Client: The target is an SRPBCC family protein from the Terrabacteria group, and the chain shown may be one domain of it.
Target sequence: MPKLEFSADVVVRTSPERAFDYFADYHHVAQVLQGVTHWEPISSRSAGIGARYKVELTAMGFPLRSVLRLDRWRKPHEIGWVSESGLIKQEGGFTFTKVPEGVHVGLRIVYEPPASVIGFAVAKSVDWVVRQQLQQAMERIRDTLESAGT
Starting binder sequence: NKEKKKKAVKKLAKIFKKALKKAIEELKKLEKNGGSEETKKEVKEIIFFLNIYLNYLQAYLQQ

Modelled complex:
Amino acid sequence: MPKLEFSADVVVRTSPERAFDYFADYHHVAQVLQGVTHWEPISSRSAGIGARYKVELTAMGFPLRSVLRLDRWRKPHEIGWVSESGLIKQEGGFTFTKVPEGVHVGLRIVYEPPASVIGFAVAKSVDWVVRQQLQQAMERIRDTLESAGT
Amino acid sequence: NKEKKKKAVKKLAKIFKKALKKAIEELKKLEKNGGSEETKKEVKEIIFFLNIYLNYLQAYLQQ
């Protein structure tokens, strides 16, 4: 089954625990993912394994909804999610790896699009834009974390 | 060059916006005319991905 995979990474001059705590706040995850207009916790907890979110995008006024569930939570090493219900199968997450300069933060997002999207030839021309925008979002977050730590 | 990339992205954004608008119109017709749930789901999936790509193209143009 063909998958659409995007990734980005940065090295941040902060502790793995501080980076983990930043991304443990779902409001900050929403800032990395373009087009999400609403994140709504729908479980009793908003963090940790089993936390569930209703996620909404708005396509020219038309709402698109899905449910994401956190299925990986290994502080300070990893946060991960899978789609539980909705239109699109997706998974993703953040990894936090200690390095001499601070922490390497990796983002990975994987979608399983329908065949018609895979065959839309012009879409391949856009993949580099998606990768660049995700990378720039991660770099902005790096700058925020490095500034706020003073 | 940078200006060439912006022009290409603007053209791509127009293509995706037109495709997205058409897909939304198709879904509305299917909902009004009682289209199958399978067909509506496929069109919604198309809308989802067109919207994601358009959002990133527009973000590029705003930088």
């Amino acid at each position: 089954m063909p998958k659409l995979e995007f990734s980005a990474d940065v090295v941040v001059r902060t502790s793995p625990e501080r980076a983990f705590d930043y991304f443990a706040d779902y409001h900050h995850v929403a800032q990395v993912l373009q087009g999400v207009t609403h994140w709504e916790p729908i479980s009793s907890r908003s963090a940790g394994i089993g936390a569930r979110y209703k996620v909404e995008l708005t396509a020219m006024g038309f709402p698109l909804r899905s449910v994401l569930r956190l299925d990986r939570w290994r502080k300070p090493h990893e946060i991960g999610w899978v789609s539980e219900s909705g239109l699109i199968k997706q998974e993703g997450g953040f990894t936090f790896t200690k390095v001499p300069e601070g922490v390497h933060v990796g983002l990975r997002i994987v979608y399983e699009p329908p065949a018609s999207v895979i065959g839309f030839a012009v879409a391949k021309s856009v993949d580099w834009v998606v990768r660049q925008q995700l990378q720039q979002a991660m770099e902005r977050i790096r700058d925020t974390l490095e500034s706020a730590g003073t | 060059n940078k200006e060439k990339k912006k022009k290409a992205v603007k053209k791509l954004a127009k293509i995706f916006k037109k495709a997205l608008k058409k897909a939304i119109e198709e879904l509305k017709k299917l909902e009004k005319n009682g289209g199958s749930e399978e067909t509506k789901k496929e069109v919604k999936e198309i809308i989802f991905f067109l919207n994601i790509y358009l959002n990133y193209l527009q973000a590029y143009l705003q930088q």

Consultant: The structures and the binding effects discussed here all come from calculation; none has been measured.

Client: Take a double variant first, F16W with F49M. One mutation is in the binder's first helix and the other in its second. How does it compare with the starting sequence?

Consultant: Predicted binding is essentially unchanged, so the starting sequence remains the parent sequence. W16 keeps the contacts F16 had, with the target's F120, V122, A123 and V126. M49 still meets I88, Y111, P113 and V117 but gives up L4 and P114, while the binder's Y53 picks up L4. Methionine is nonpolar like phenylalanine, which may be why this greasy pocket tolerates it. Because the mutations came together, a small gain from one could be hiding a small loss from the other.

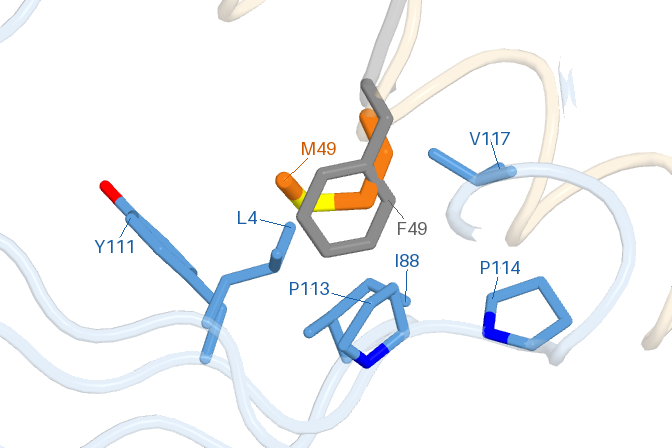
Close-up of F49M, with the old side chain in gray, the new one in orange and the target's L4, I88, Y111, P113, P114 and V117 in blue. Each close-up shows one of several predicted models, with close polar atoms joined by dashes; the text goes by what most predictions agree on, which may be fewer bonds.

Client: What about A59G, near the end of the second helix?

Consultant: The calculation sees no real difference, and A59 stays. In both versions this residue makes only slight contact with the target's Q34 and Q133, so removing one methyl group changes little there. The model does lose a hydrogen bond from the binder's Y56 side chain to the backbone of Q34, yet the prediction hardly moves. Glycine can loosen a helix, but no penalty for that is evident here.

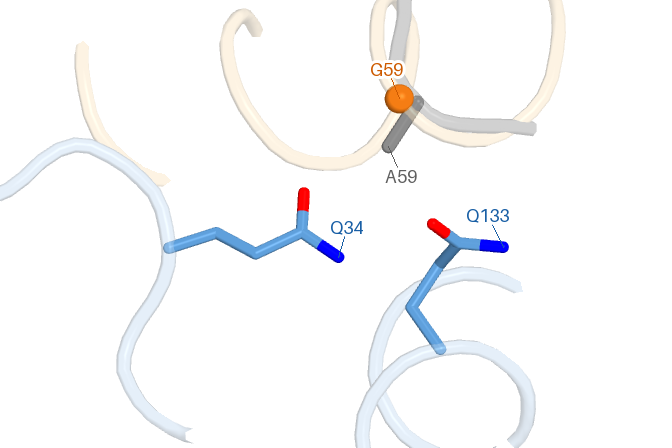
Close-up of A59G beside the target's Q34 and Q133.

Client: And I46A, also in the second helix, where a bulky side chain becomes a small one?

Consultant: This variant is predicted to bind worse, so I46 is kept. The isoleucine has only light contact with the target's S116 and V117, and the alanine has equally light contact with P114 and V117. The larger differences are nearby: the binder's F16 and L50 both lose F120, and I24 loses M60. A plausible reading is that the smaller side chain supplies too little nonpolar bulk to hold this region together.

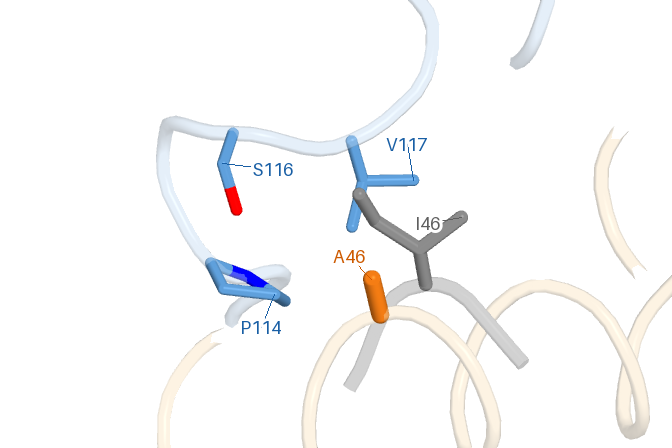
Close-up of I46A with the target's P114, S116 and V117.

Client: Does K17R in the first helix matter? The positive charge is preserved.

Consultant: It makes no meaningful difference to predicted binding, and K17 stays in the parent sequence. Lysine and arginine both lie against the target's M60, and no other contact changes. With charge and contact both conserved, a neutral result is what one would expect.

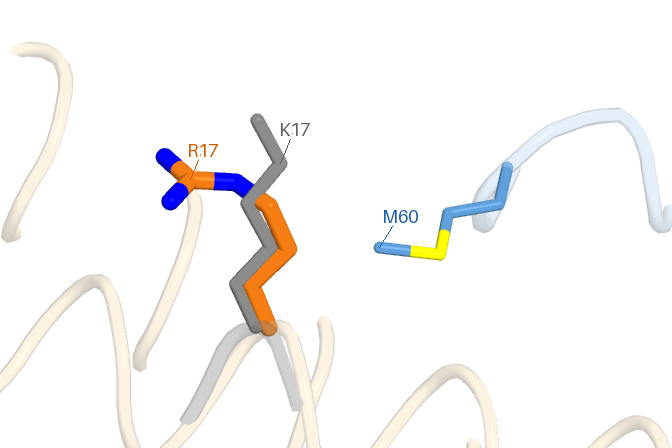
Close-up of K17R at the target's M60.

Client: Now E45Q in the second helix, which swaps a negative charge for a neutral amide.

Consultant: The modelled interaction gets stronger, and Q45 is carried forward into a new parent sequence. E45 lies against the target's L87, I88 and P114. Q45 keeps all three and adds a hydrogen bond from its side chain to the backbone of L87. The likely benefit is a polar group that can still hydrogen-bond without placing a full charge among nonpolar neighbors. The gain comes despite two lost contacts elsewhere, L20 with A59 and I47 with L64.

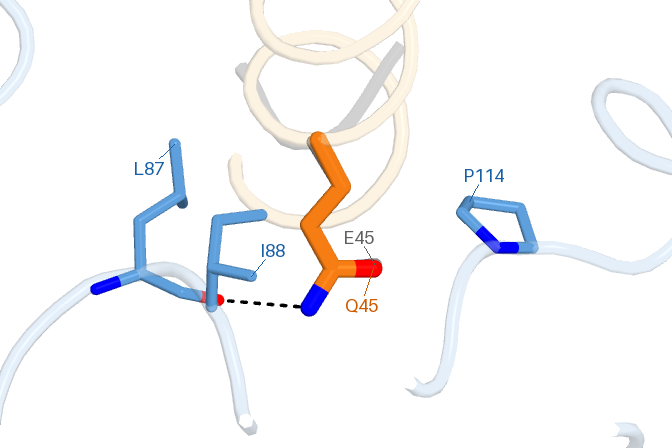
Close-up of E45Q with the target's L87, I88 and P114.

Client: On that parent, consider I47V together with F48W, two neighbors in the second helix.

Consultant: The pair is predicted to improve binding, and both mutations are carried forward. I47 makes only light contact with the target's A59, F62 and L64, whereas V47 settles on L64. F48 touches L57, L64, I88 and Y111 of the target. W48 gives up Y111 but reaches V55, R65 and S66 as well as L57, L64 and I88. Tryptophan's larger aromatic surface may account for the wider contact, but this variant cannot show how much of the gain belongs to either mutation.

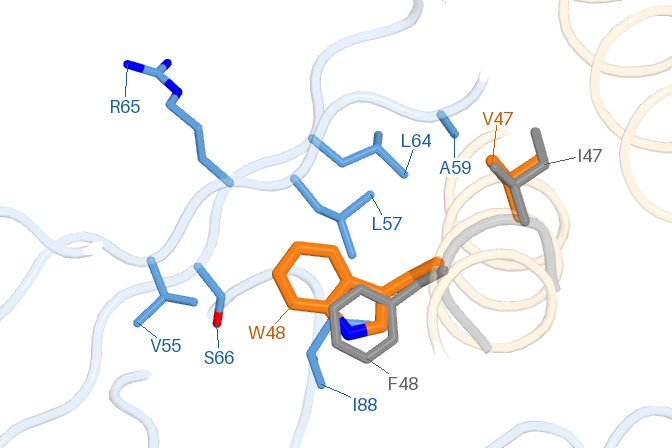
Close-up of I47V and F48W with the target's V55, L57, A59, L64, R65, S66 and I88.

Client: If tryptophan is accepted at 48, what about F49W right beside it, combined with V9A in the first helix?

Consultant: This double variant is disfavored by the calculation, so V9 and F49 remain. The direct contacts look almost untouched: A9 still meets the target's W128, and W49 still meets I88, Y111, P113, P114 and V117. Nearby, Q45 loses I88. The contacts therefore do not explain the drop, and the pair alone does not say which mutation causes it.

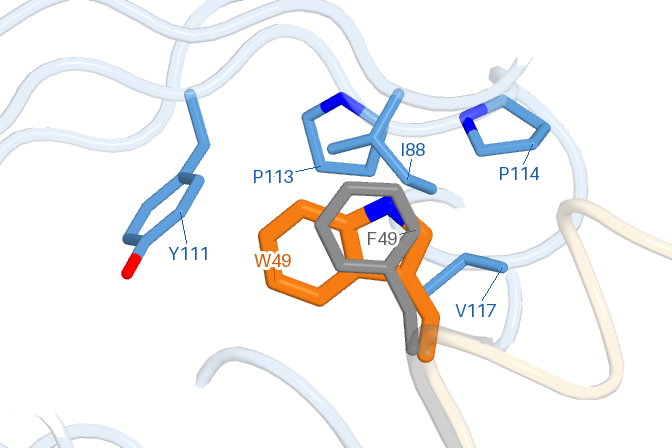
Close-up of F49W with the target's I88, Y111, P113, P114 and V117.

Client: Then test F49W by itself, leaving V9 in place.

Consultant: The modelled interface deteriorates badly, and F49 stays. On its own, W49 keeps Y111 and P113 and gains L4, but loses the target's I88, P114 and V117. In the first helix, L12, I15 and F16 all lose K124. The bulkier indole probably fits this pocket poorly, whereas the slimmer methionine was tolerated in an earlier pairing. Why the variant that also carried V9A fares less badly is not clear from the contacts.

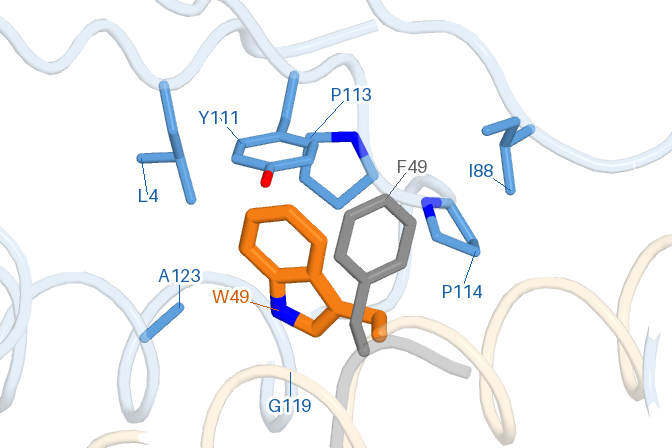
Close-up of F49W alone, with the target's L4, I88, Y111, P113, P114 and V117.

Client: Y53F, in the middle of the second helix, removes a single hydroxyl. Is that costly?

Consultant: Apparently not: predicted binding stays level, and Y53 is retained. The tyrosine touches A121, V126, D127 and V130 of the target and hydrogen-bonds to D127. The phenylalanine loses that bond and turns toward L4, F6 and V117 while keeping V130. New nonpolar contacts may offset the lost polar one.

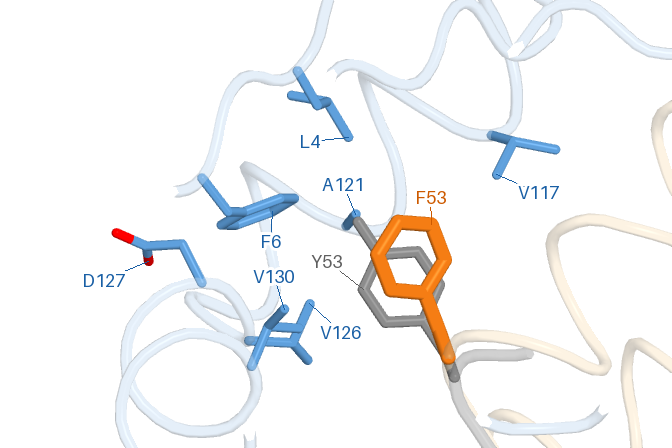
Close-up of Y53F with the target's L4, F6, V117, A121, V126, D127 and V130.

Client: Does adding L20V, in the first helix, to Y53F shift the balance?

Consultant: No, the modelled interaction is about as strong as before, and the parent sequence is unchanged. V20 still rests on the target's M60, as L20 does. F53 again loses the D127 hydrogen bond and gains L4, F6 and V117, this time keeping A121 and V126 as well as V130. Both side chains at 20 are nonpolar, which fits a mild effect against M60.

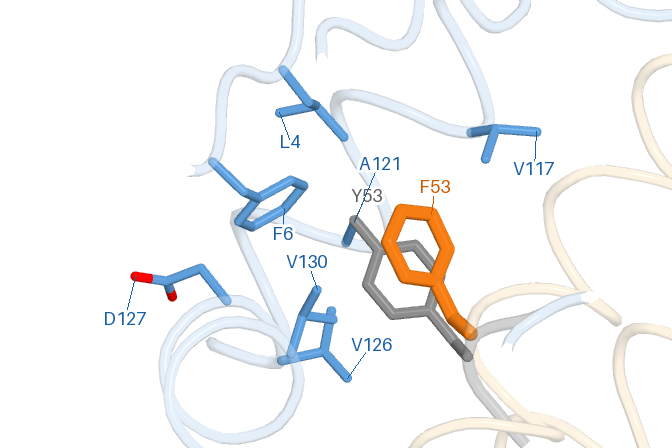
Close-up of Y53F in the variant that also carries L20V, with the target's L4, F6, V117, A121, V126, D127 and V130.

Client: Next, A19R with K21L. Both are in the first helix, one adding a charge and the other removing one.

Consultant: The pair is predicted to impair binding, and neither mutation is kept. A19 sits against the target's F120, but R19 finds no lasting contact with the target. L21 holds on to M60, just as K21 does. Losing a small nonpolar residue beside F120 for a long charged one is a likely part of the problem, though the two mutations were not separated. L12, I15 and F16 also lose K124.

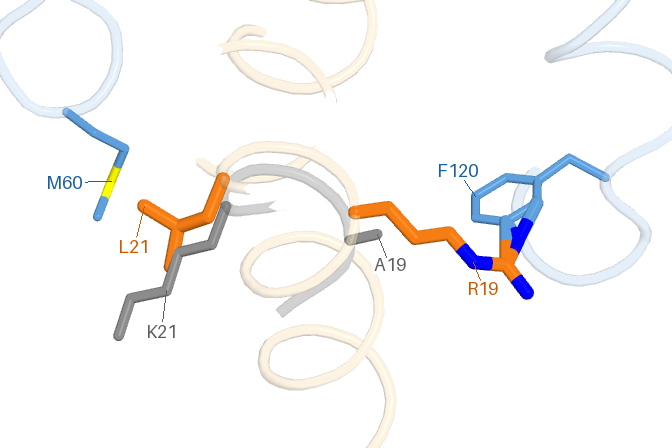
Close-up of A19R and K21L with the target's M60 and F120.

Client: How about K5L, near the start of the first helix, which puts a greasy residue next to a tryptophan?

Consultant: It is predicted to bind worse, so K5 stays. Both K5 and L5 touch the target's W128, so the direct contact is not lost. What may be missing is the favorable pairing of a positive charge with an aromatic ring. Around it, V9 loses W128, and L12 and I15 lose K124.

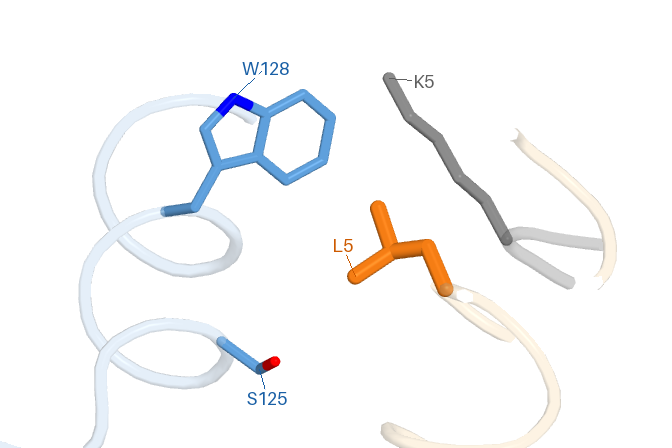
Close-up of K5L with the target's S125 and W128.

Client: Consider L57E with Y60I, toward the end of the second helix.

Consultant: The modelled interaction becomes much weaker, and both original residues are kept. The binder's L57 sits on V126 and V129 of the target; E57 makes no steady contact with it at all. Y60 spans W128, V129, Q132 and Q133, while I60 keeps only V129 and Q132. A negative charge is a poor match for the two valines, and isoleucine lacks tyrosine's aromatic reach, but the damage cannot be divided between them.

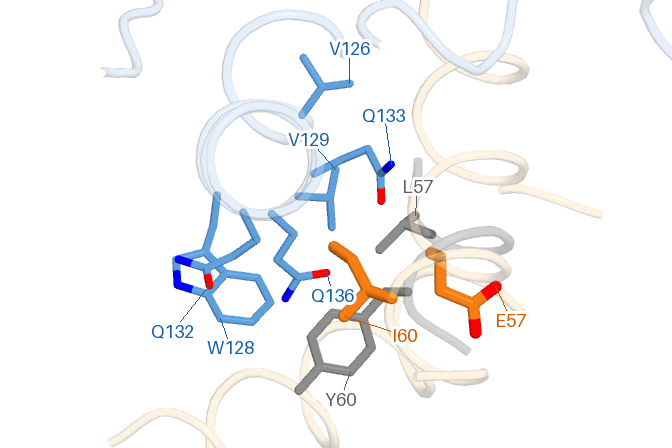
Close-up of L57E and Y60I with the target's V126, W128, V129, Q132, Q133 and Q136.

Client: Return to position 47 in the second helix. Would V47L, with a little more bulk, help?

Consultant: It weakens the modelled interaction, so V47 remains. The valine rests on the target's L64, whereas the leucine leaves L64 and touches F62. Both are nonpolar, so size is the likelier issue: the longer side chain seems not to fit the same spot. L12, I15 and F16 lose K124 here too.

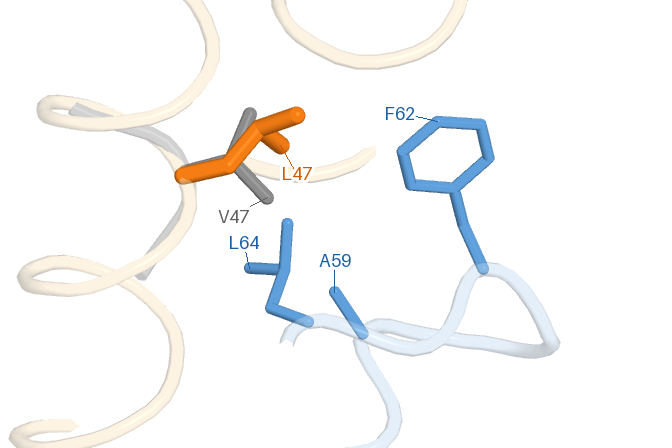
Close-up of V47L with the target's A59, F62 and L64.

Client: And L20I in the first helix with I52M in the second?

Consultant: That variant is favored by the calculation, and both mutations enter the parent sequence. I20 keeps the contact with M60. I52 touches the target's G35 and L57; M52 keeps G35 and exchanges L57 for Y111. W48 also gains V36, although Q45 loses I88. Methionine's long, flexible side chain may help it reach Y111, but the gain belongs to the pair, since neither mutation is tested alone.

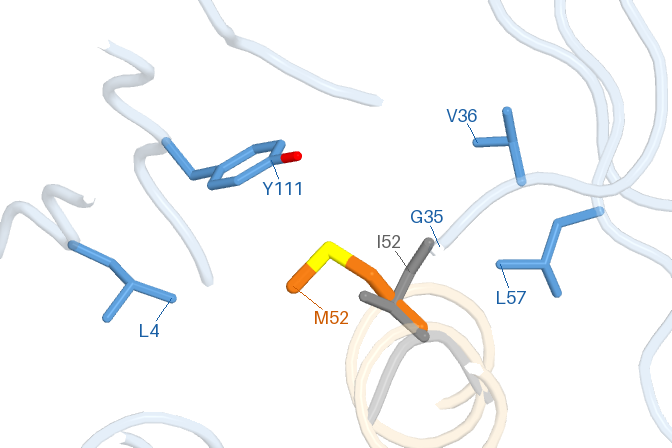
Close-up of I52M with the target's L4, G35, V36, L57 and Y111.

Client: On this updated parent, what does V47I with Y56P do? Both are in the second helix.

Consultant: The modelled interface deteriorates sharply, and the parent sequence stands. I47 still meets L64. Y56 is the bigger change: its side chain hydrogen-bonds to the backbone of the target's Q34 and G35 and also touches V130, Q133 and L134. P56 keeps only V130 and Q133, with no hydrogen bonds. Proline also tends to disrupt a helix, so it is the likelier culprit, though the pair does not prove it.

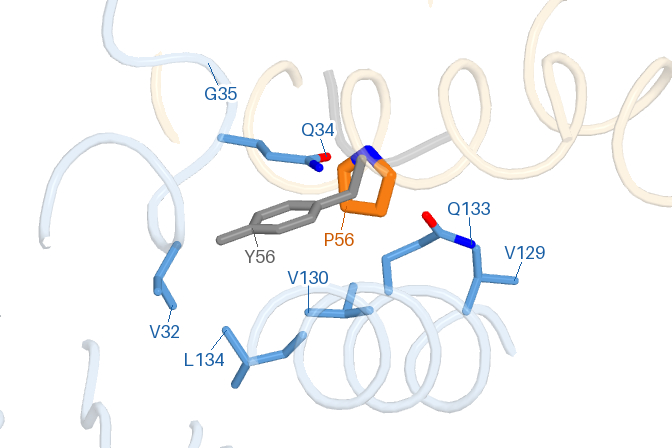
Close-up of Y56P with the target's V32, Q34, G35, V129, V130, Q133 and L134.

Client: Y60R then, which isolates position 60 but brings in a positive charge.

Consultant: This one is predicted to impair binding, and Y60 stays. R60 gains a hydrogen bond to the target's Q132 and still touches V129 and Q133, but it loses W128. The new polar contact evidently does not compensate in the model, perhaps because tyrosine's aromatic ring suits W128 better.

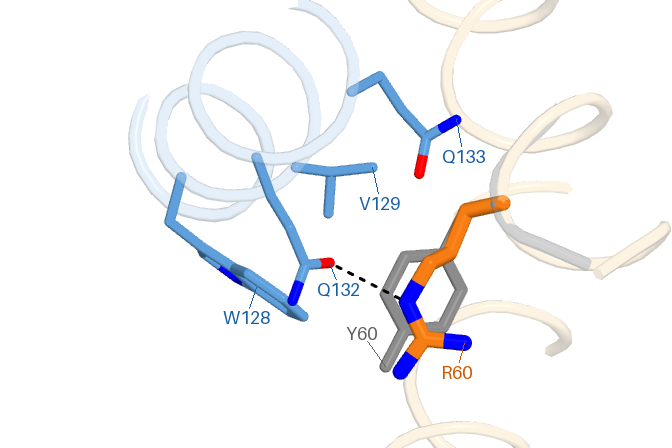
Close-up of Y60R with the target's W128, V129, Q132 and Q133.

Client: And Y56H with L57F, which places a smaller ring at 56 and a larger side chain at 57?

Consultant: The pair is disfavored by the calculation, so Y56 and L57 are retained. H56 keeps the hydrogen bond to the backbone of G35 and adds one to Q133, but it loses Q34 entirely. F57 touches V126 and V129, just as the leucine does. Histidine is smaller and more polar than tyrosine, which may explain the lost reach, but the effect of F57 is not isolated.

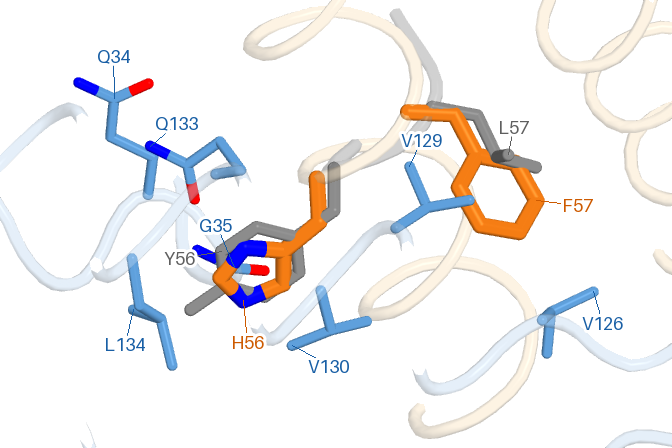
Close-up of Y56H and L57F with the target's Q34, G35, V126, V129, V130, Q133 and L134.

Client: Which sequence comes out best overall, and how does it differ from the start?

Consultant: The best is the current parent sequence, which carries L20I, E45Q, I47V, F48W and I52M. It is predicted to bind much better than the starting sequence.
Final binder sequence: NKEKKKKAVKKLAKIFKKAIKKAIEELKKLEKNGGSEETKKEVKQIVWFLNMYLNYLQAYLQQ

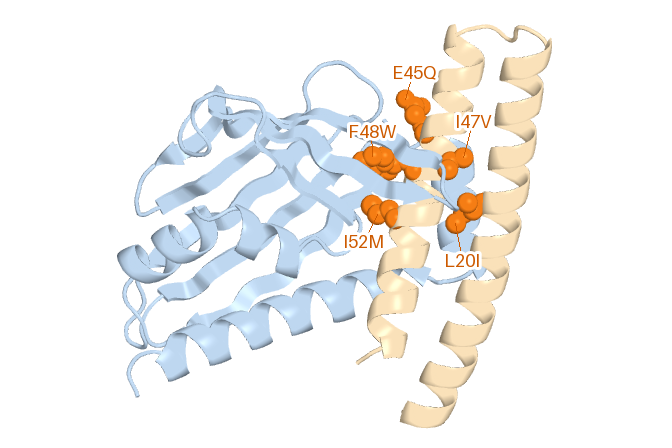
The whole final complex, with the target in pale blue, the binder in pale orange, and the side chains that differ from the start as orange spheres.

Client: What, then, does this target want from a binder?

Consultant: The predictions favor a mostly nonpolar second helix with a few well-placed polar groups. At 45, a neutral glutamine that can hydrogen-bond to the backbone of the target's L87 is preferred over glutamate. At 48, a broad aromatic such as tryptophan looks suitable across L57, L64 and I88, though it was only tried alongside I47V. Position 47 favors compact valine over leucine against L64. Position 49 wants a nonpolar side chain no bulkier than phenylalanine: methionine appears tolerable, tryptophan does not. Keep isoleucine rather than alanine at 46.

Farther along, tyrosine at 56 is the safest choice for the backbone of Q34 and G35, and proline there is best avoided. Tyrosine at 60 suits W128 better than arginine does. Leucine at 57 matches V126 and V129; glutamate looks unwise, although it was only tested in a pair. Position 53 accepts tyrosine or phenylalanine.

On the first helix, lysine at 5 is favored beside W128, and either lysine or arginine serves at 17. Position 20 takes various nonpolar residues against M60. A small residue at 19 seems prudent near F120, with the caution that arginine was tried there only together with K21L. Methionine at 52 is promising on the same terms, since its gain is shared with L20I.